User: I want to learn what makes a small binder better or worse against one target, serine acetyltransferase from Sphingomonadales, or possibly just one domain of it. These are the two starting sequences.

Target: MLTWLNFYVHGVEISSACEIGPHFFMPHVSGTVIGANRIGAYAVIYHQVTLGAKEVEPAHEHRPVVGDRAFIASGAKVIGPISLGDDVVVGANAVVTRSCGDAVTLIGIPAVETPRALVDARA
Starting design: MSELEEEIEEIKEAGREFYKKNKDPEATLLFVHQQFLKLRDKYPDEADAIDNALEEFAFELIKLDRLAQ

Backbone model:
């Protein structure tokens, strides 16, 4: 049995139909809605994230699919019947409405693919 | 220790230094996550060890950040 029993207390909502792989990690949960179809292993999902379909009461297959080792930064929205590959980074507050392959970084509104780049050193 | 283990520890230490300077756990975890993704490209047969190391760092970072509040 997963430990989802606390999600209503912390202002997080996770669809019971979402298949979530092992080693799922939410550093902060406030304001996050996980209405995805499937999330792979080793995903990191921050606060105020929305994964969901465009519809109010969507069919399960109209919800997004997210691969392994995804990093979804705070405030990001991943919306629609789209697939994100493995090793995808979704930047803070990005709005993702299109599918992508593996190992890409998605930034902006609407999100666009950015070359894999080092995070700037903050000295 | 093995070459892989040395590179894992170097990434973790860089993450700790990043956090000390910026006090931003989300940016720190993103920085480290991207370094481990690059390491997975270099050592494709060691993916499980690398993924476990990232998970270990993520828990360490969250504990450190909670204690610093």
């Amino acid at each position: 049995m997963l430990t989802w029993l606390n999600f209503y207390v912390h202002g997080v909502e996770i669809s019971s139909a979402c298949e979530i792989g092992p080693h799922f990690f939410m550093p902060h949960v406030s304001g996050t809605v996980i209405g995805a179809n499937r999330i792979g292993a080793y995903a990191v999902i921050y606060h105020q994230v929305t994964l969901g379909a465009k519809e109010v009461e969507p069919a399960h297959e109209h919800r997004p699919v997210v691969g392994d080792r995804a990093f979804i930064a705070s405030g990001a929205k991943v919306i629609g019947p789209i697939s994100l590959g493995d090793d995808v980074v979704v930047g803070a507050n990005a709005v993702v409405t299109r599918s992508c392959g593996d190992a890409v970084t998605l930034i902006g509104i609407p999100a666009v693919e950015t070359p894999r780049a080092l995070v700037d050193a903050r000295a | 220790m093995s070459e892989l283990e040395e590179e894992i520890e170097e990434i973790k230490e860089a993450g700790r230094e990043f956090y000390k300077k910026n006090k931003d756990p989300e940016a720190t975890l993103l920085f480290v996550h991207q370094q481990f993704l690059k390491l997975r490209d270099k050592y494709p047969d060691e993916a499980d060890a690398i993924d476990n190391a990232l998970e270990e760092f993520a828990f360490e970072l969250i504990k450190l950040d909670r204690l610093a509040q």

How does the starting design sit on the target?

Advisor: It is a 69-residue helical minibinder, and the model doesn't place it on the target with any confidence, so its contacts can't be read residue by residue. Nothing here has been tested at the bench: the structures and the effects of every substitution are computed. I'll call the best design so far "the parent" and compare each variant with it.

User: What is the expected affinity change for the R40A variant?

Advisor: Arg40 is on helix 2 of the binder, and its partners in the parent are unclear. A decrease is predicted, so the parent stays. Ala40 has no dependable contacts either. The swap removes a long, positively charged side chain, but without a trustworthy pose the contacts can't say why that hurts.

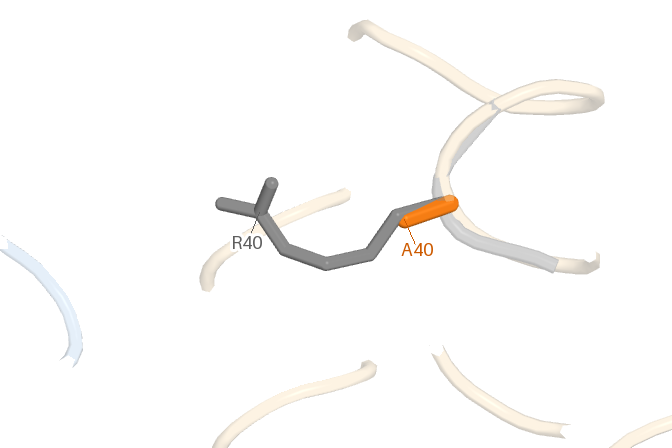
Close-up of R40A, with the old side chain in gray and the new one in orange; no target residue, which would be blue, is close enough to be drawn. Here and below, any dashes link polar atoms that lie close in one sampled model; the text counts only contacts that most of the models share.

User: In terms of binding, is the N52Q variant an improvement or a regression over the parent?

Advisor: Asn52 is on helix 3, again with no reliable contacts in the parent. Neither: the variant is predicted to perform on par, and the parent is kept. Gln52 only grazes the target's Tyr42. Both side chains are uncharged amides differing mainly in length, which probably explains the small effect.

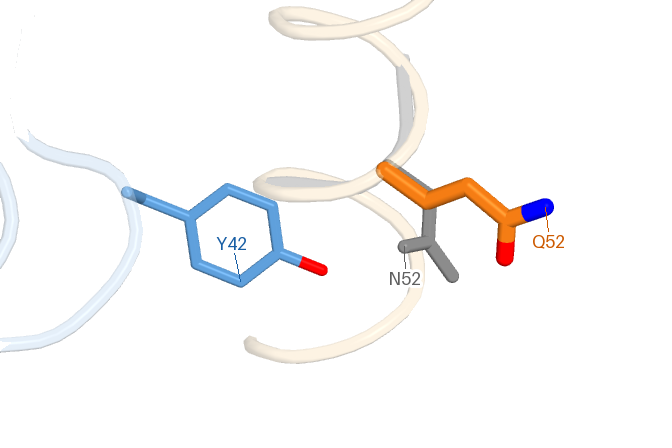
Close-up of N52Q near the target's Tyr42.

User: Can you tell me whether binding to the target gets worse or better with the L61N variant?

Advisor: Leu61, also on helix 3, has no contact in the parent that can be trusted. Better, most likely, according to the model, and this variant becomes the parent. Asn61 makes no lasting contact with the target, though. The substitution trades a greasy side chain for a polar one, but the contacts don't explain the gain.

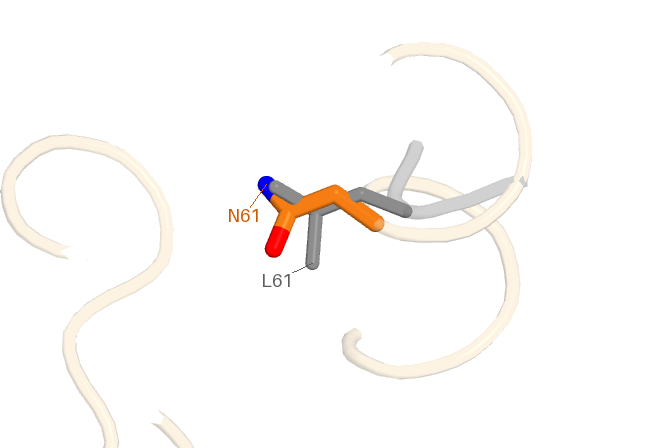
Close-up of L61N, with no target residue close enough to be drawn.

User: If A47Q + I62D were the only difference from the parent, would binding remain the same?

Advisor: Both residues are on helix 3. In the parent, Ala47 has no stable target contact, while Ile62 rests against the target's Phe25. No, binding is predicted to increase, and the double variant is the new parent. Asp62 still lies against Phe25, and Gln47 reaches nothing consistently. The contacts don't account for the gain, and since the substitutions come together, neither can claim it.

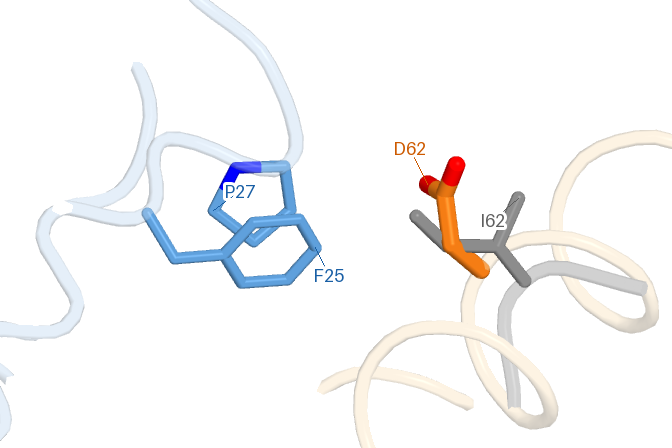
Close-up of I62D, from the A47Q + I62D variant, near the target's Phe25 and Pro27.

User: Does A58S strengthen or weaken the complex with the target?

Advisor: Ala58 is on helix 3 and sits against Phe25 of the target. It does neither, by the model's estimate, and the parent remains. Ser58 keeps the Phe25 contact, while the binder's Asn52 loses a hydrogen bond to the target's Tyr42. Serine is only slightly larger than alanine, which may be why so little changes.

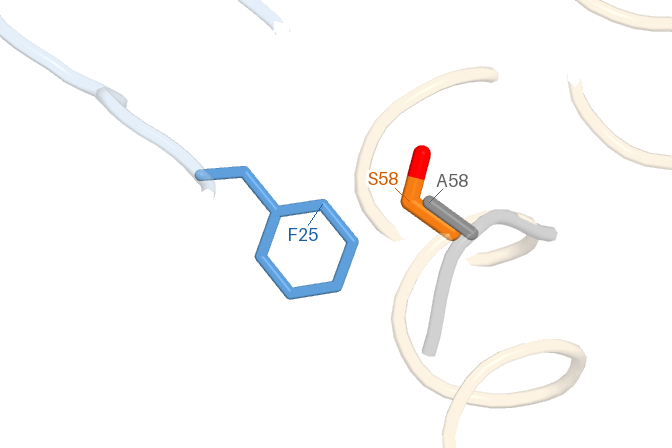
Close-up of A58S beside the target's Phe25.

User: Is binding to the target preserved in the L29I + D51N variant?

Advisor: In the parent, Leu29 on helix 2 packs against the target's Tyr46 and Phe71, and Asp51 on helix 3 lies against Tyr42. No, it's predicted to be greatly reduced, so the parent stands. The model no longer finds a dependable placement. One substitution reshapes a hydrophobic side chain and the other removes a negative charge; either or both could be responsible.

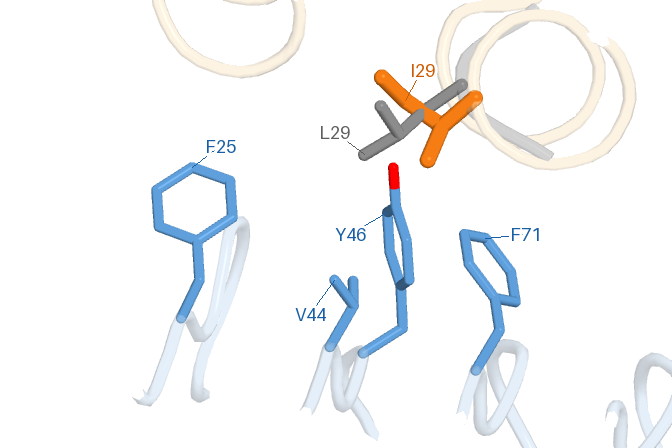
Close-up of L29I, from the L29I + D51N variant, near the target's Phe25, Val44, Tyr46 and Phe71.

User: What is the expected affinity change for the E55K variant?

Advisor: Glu55, on helix 3, packs against the target's His23 and hydrogen-bonds to it. A decrease is predicted, and the parent is retained. Lys55 has only a glancing contact with His23, and the hydrogen bond is gone. Reversing the charge beside a histidine, which can itself carry positive charge, is a likely cause.

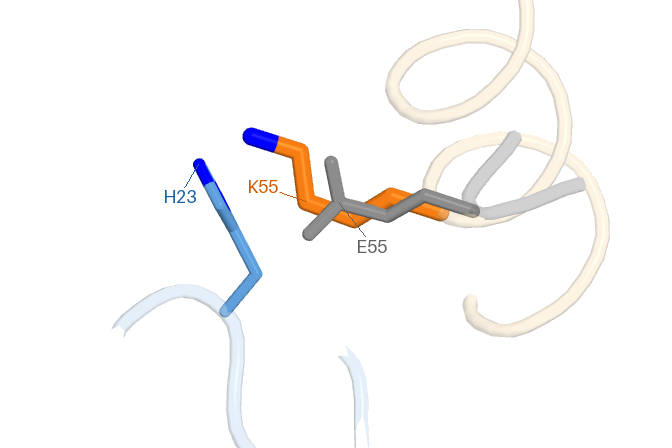
Close-up of E55K near the target's His23.

User: In terms of binding, is the D51S variant an improvement or a regression over the parent?

Advisor: Here Asp51 changes alone; in the parent it packs against the target's Tyr42. A regression, the model predicts, so the parent is unchanged. Ser51 still touches Tyr42, but the binder's Leu37 loses its packing on the target's Arg69. Serine is smaller and lacks the negative charge, and that loss may matter here.

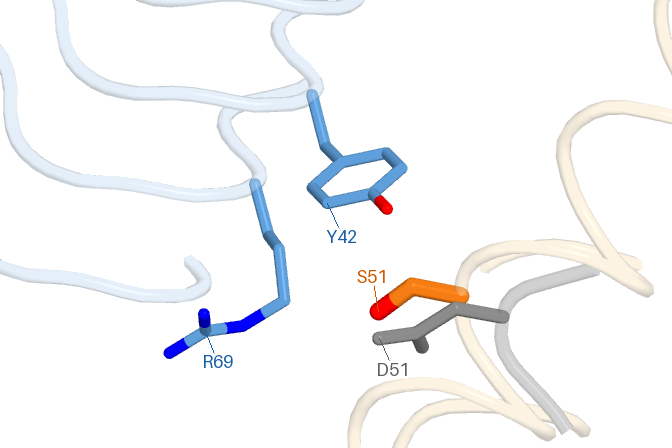
Close-up of D51S near the target's Tyr42 and Arg69.

User: Can you tell me whether binding to the target gets worse or better with the E26L variant?

Advisor: Glu26 is on helix 2. It packs against the target's Tyr46 and hydrogen-bonds to both the side chain and the backbone of Ser74. Worse, most likely, and by a wide margin in the predictions; the parent stays. No confident placement survives. Leucine's side chain can't form hydrogen bonds, so losing those to Ser74 is the probable reason.

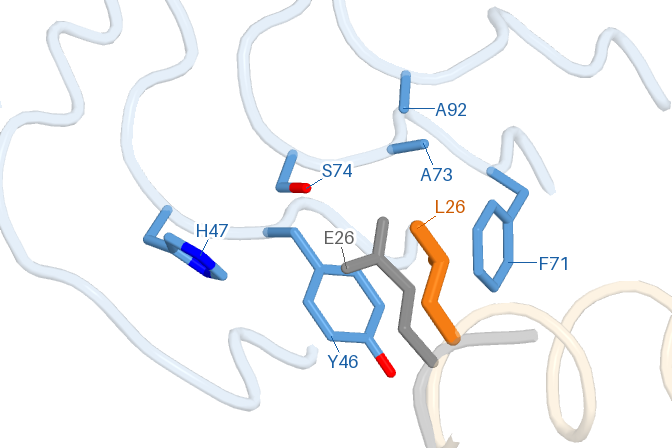
Close-up of E26L near the target's Tyr46, His47, Phe71, Ala73, Ser74 and Ala92.

User: If D65E were the only difference from the parent, would binding remain the same?

Advisor: Asp65, on helix 3, hydrogen-bonds to the target's His28. Yes, it is predicted to remain about the same, and the parent is kept. Glu65 makes the same hydrogen bond. Both residues are acidic and differ by a little length, so the position probably tolerates either.

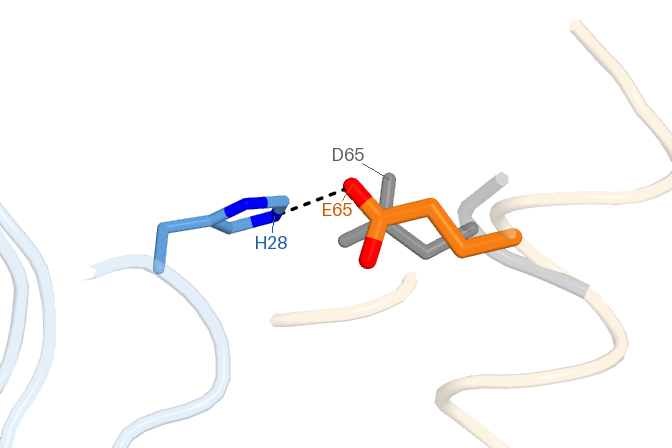
Close-up of D65E near the target's His28.

User: Does E26F + R40Q strengthen or weaken the complex with the target?

Advisor: In the parent, Glu26 has its Tyr46 packing and its two Ser74 hydrogen bonds. Arg40 now has readable contacts too: it packs against the target's Arg69, placing two positive charges close together. The model predicts that the pair weakens the complex severely, so the parent holds. Neither new residue has a reliable position. Phenylalanine can't replace glutamate's hydrogen bonds, and E26L alone brought a similar fall, which points towards position 26 without settling R40Q's share.

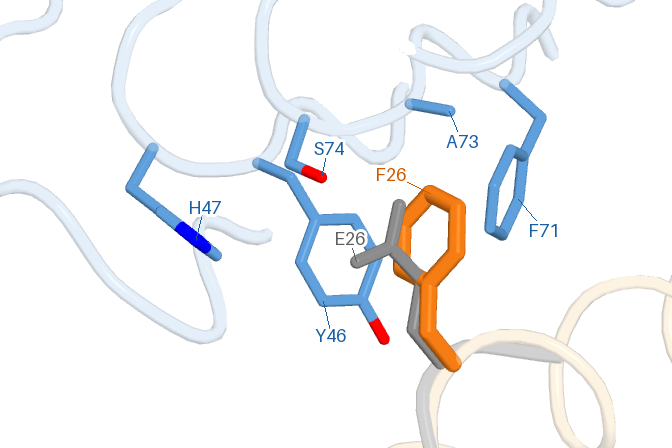
Close-up of E26F, from the E26F + R40Q variant, near the target's Tyr46, His47, Phe71, Ala73 and Ser74.

User: Is binding to the target preserved in the L30S + D51K variant?

Advisor: Leu30, on helix 2, packs against the target's Phe71 and Val89, and Asp51 against Tyr42. No, a large reduction is predicted, and the parent stays. The placement is no longer confident. Serine offers little to a hydrophobic surface, and lysine reverses the charge at 51. D51S was already unfavorable alone, but this pair can't be separated.

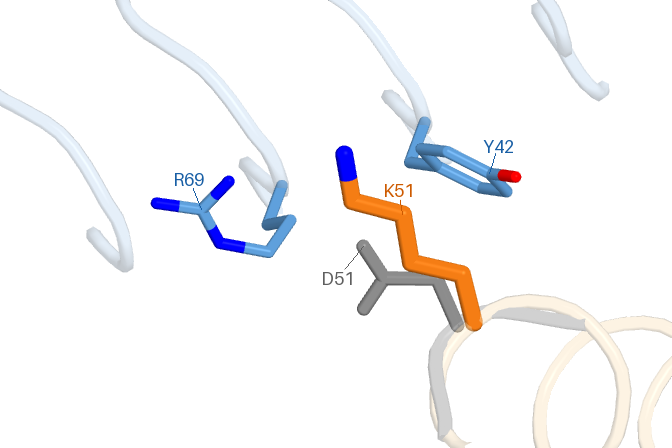
Close-up of D51K, from the L30S + D51K variant, near the target's Tyr42 and Arg69.

User: What is the expected affinity change for the H33M variant?

Advisor: His33, on helix 2, hydrogen-bonds to the backbone of the target's Arg69 and packs against Phe71. A large decrease is predicted, so the parent remains. Met33 has no trustworthy contacts. Methionine is hydrophobic and a poor hydrogen-bonding partner, so the lost bond is a plausible cause.

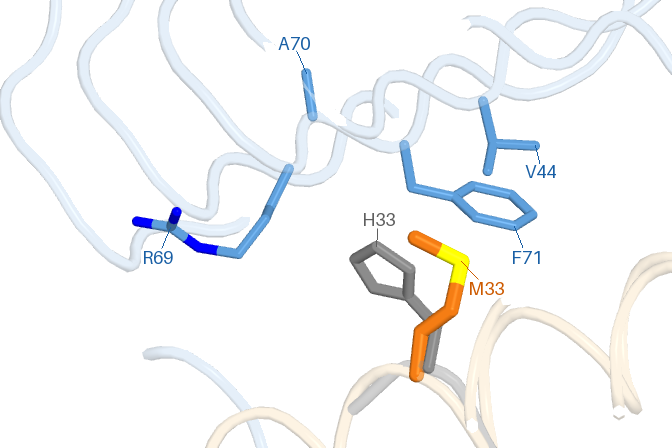
Close-up of H33M near the target's Val44, Arg69, Ala70 and Phe71.

User: In terms of binding, is the R40A variant, now made from the current parent, an improvement or a regression?

Advisor: Arg40 now packs against the target's Arg69, like charge facing like. An improvement, the model predicts, and this variant becomes the parent. Ala40 only brushes Tyr42, and the binder shifts. Leu29 gains packing on Pro27. His33 now hydrogen-bonds to the backbone of Tyr42 instead of Arg69 and packs against Val44 instead of Phe71, while Leu37 leaves Asp87. Relief of the charge repulsion is a reasonable explanation. The same substitution looked unfavorable in the starting design, so its effect depends on context.

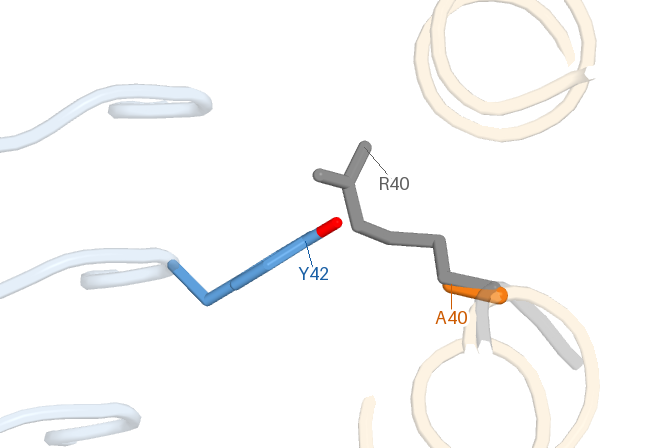
Close-up of R40A, made from the later parent, near the target's Tyr42.

User: Can you tell me whether binding to the target gets worse or better with A58S in this new parent?

Advisor: Ala58 still sits against the target's Phe25. Better, most likely, by the model's reckoning, and the variant is the new parent. Ser58 keeps the same contact, so the contacts don't explain the gain. Before the shift, this substitution made almost no predicted difference.

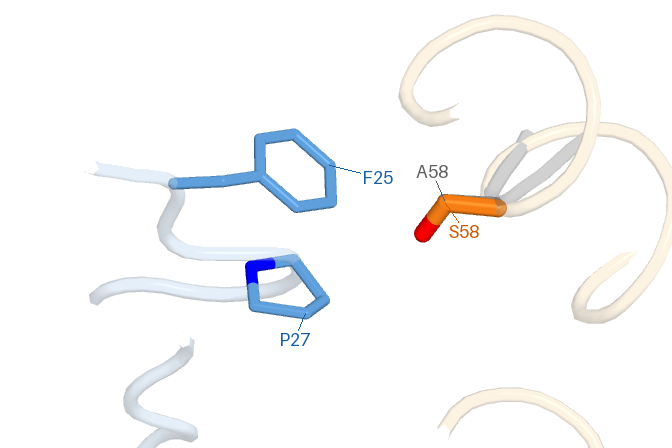
Close-up of A58S, made from the later parent, near the target's Phe25 and Pro27.

User: If E26Y were the only difference from the parent, would binding remain the same?

Advisor: Glu26 packs against the target's Tyr46 and Ser74 and hydrogen-bonds to Ser74's side chain and backbone. No, it is predicted to decrease sharply, so the parent stays. Tyr26 does pack against Tyr46, Ala73 and Ser74, but both hydrogen bonds vanish. The binder also shifts: Gln47 loses a hydrogen bond to His23, and Asp62 its packing on His28. Extra aromatic contact apparently doesn't make up for the lost polar ones.

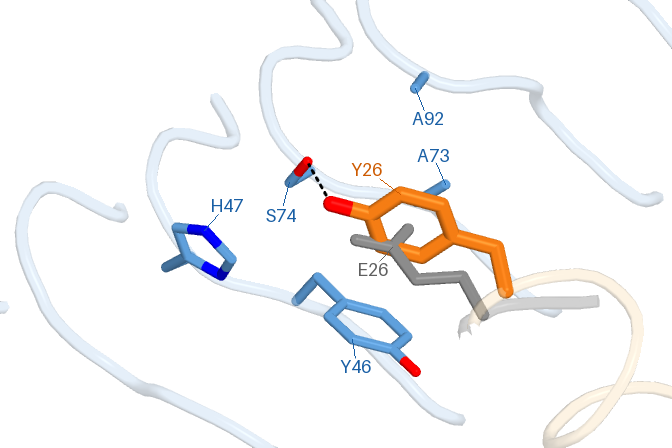
Close-up of E26Y near the target's Tyr46, His47, Ala73, Ser74 and Ala92.

User: Does L54Y + D62S strengthen or weaken the complex with the target?

Advisor: On helix 3, Leu54 packs against the target's Phe25, while Asp62 packs against His28 and hydrogen-bonds to it. The pair is predicted to weaken the complex greatly, and the parent is kept. Tyr54 moves to Val44, and Ser62 touches Phe25 rather than His28. The pose shifts, with His33 back at Arg69's backbone and Phe71, and Leu29 off Pro27. A bulkier residue at 54 and a lost charge at 62 could each contribute; their shares are unknown.

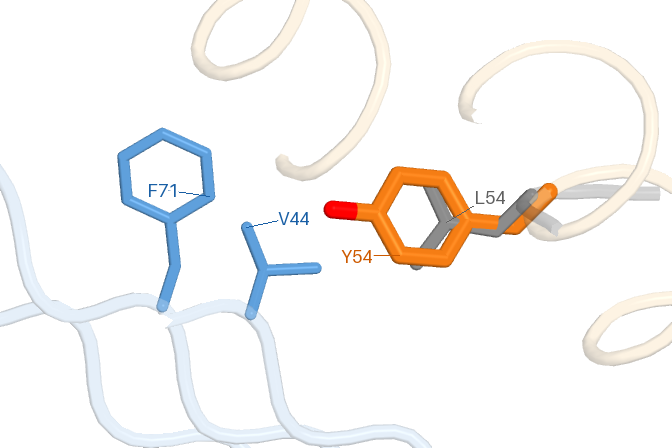
Close-up of L54Y, from the L54Y + D62S variant, near the target's Val44 and Phe71.

User: Is binding to the target preserved in the A49Q variant?

Advisor: Ala49, on helix 3, has no lasting contact with the target. Yes, essentially preserved, the model predicts, and the parent stays. Gln49 finds no lasting contact either, which fits a position that matters little to the interface.

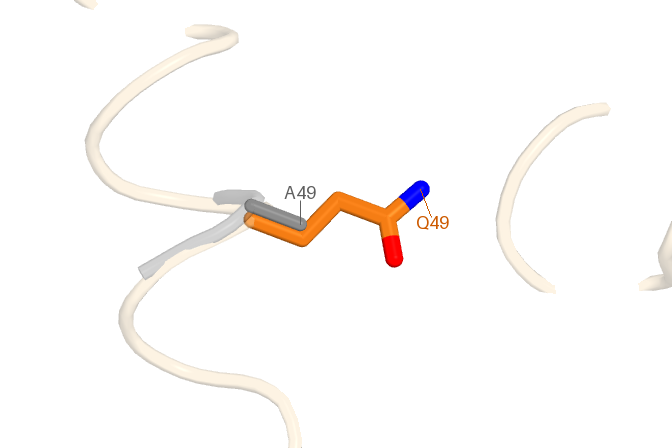
Close-up of A49Q, with no target residue close enough to be drawn.

User: Which design is the best overall, and what does this target want from a binder?

Advisor: The best is the parent carrying R40A, A47Q, A58S, L61N and I62D, predicted to be far better than the starting design and now confidently placed.

Final design: MSELEEEIEEIKEAGREFYKKNKDPEATLLFVHQQFLKLADKYPDEQDAIDNALEEFSFENDKLDRLAQ

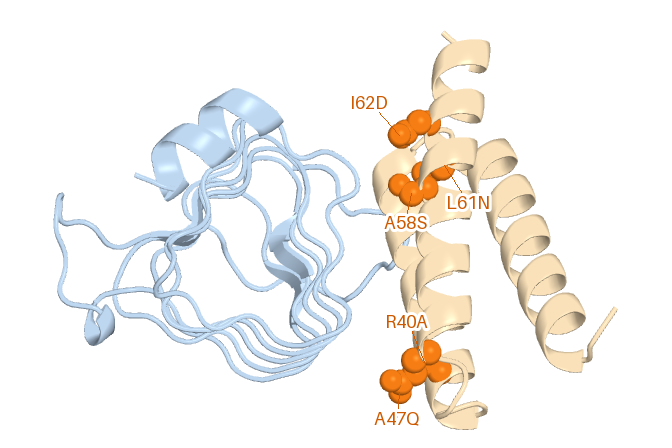
The whole final complex, with the target in pale blue, the binder in pale orange and the side chains that differ from the start as orange spheres.

The predictions favor a hydrophobic core edged with well-placed polar groups. On helix 2, Leu29 packs against the target's Pro27, Tyr46 and Phe71, Leu30 against Phe71 and Val89, and Leu37 against Tyr42 and Arg69; on helix 3, Leu54 covers Phe25. Keeping these leucines looks prudent, though 29, 30 and 54 were changed only in pairs and 37 never.

Position 26 gives the firmest lesson: keep glutamate for its hydrogen bonds to Ser74. Leucine and tyrosine each fare far worse alone, and phenylalanine does so alongside R40Q. His33 also needs its hydrogen-bonding ability, and methionine is a poor substitute.

Helix 3 favors acids near the target's histidines. In the final model, Asp51 hydrogen-bonds to His23 and Asp62 to His28. Avoid serine at 51 and lysine at 55; at 65, aspartate and glutamate serve equally. Gln47 hydrogen-bonds to His23 and Tyr42, although its arrival with I62D leaves its own value uncertain.

Near Arg69, avoid a positive charge at 40 once the binder is settled there. And retest substitutions as the parent changes: R40A and A58S both earned a better prediction the second time.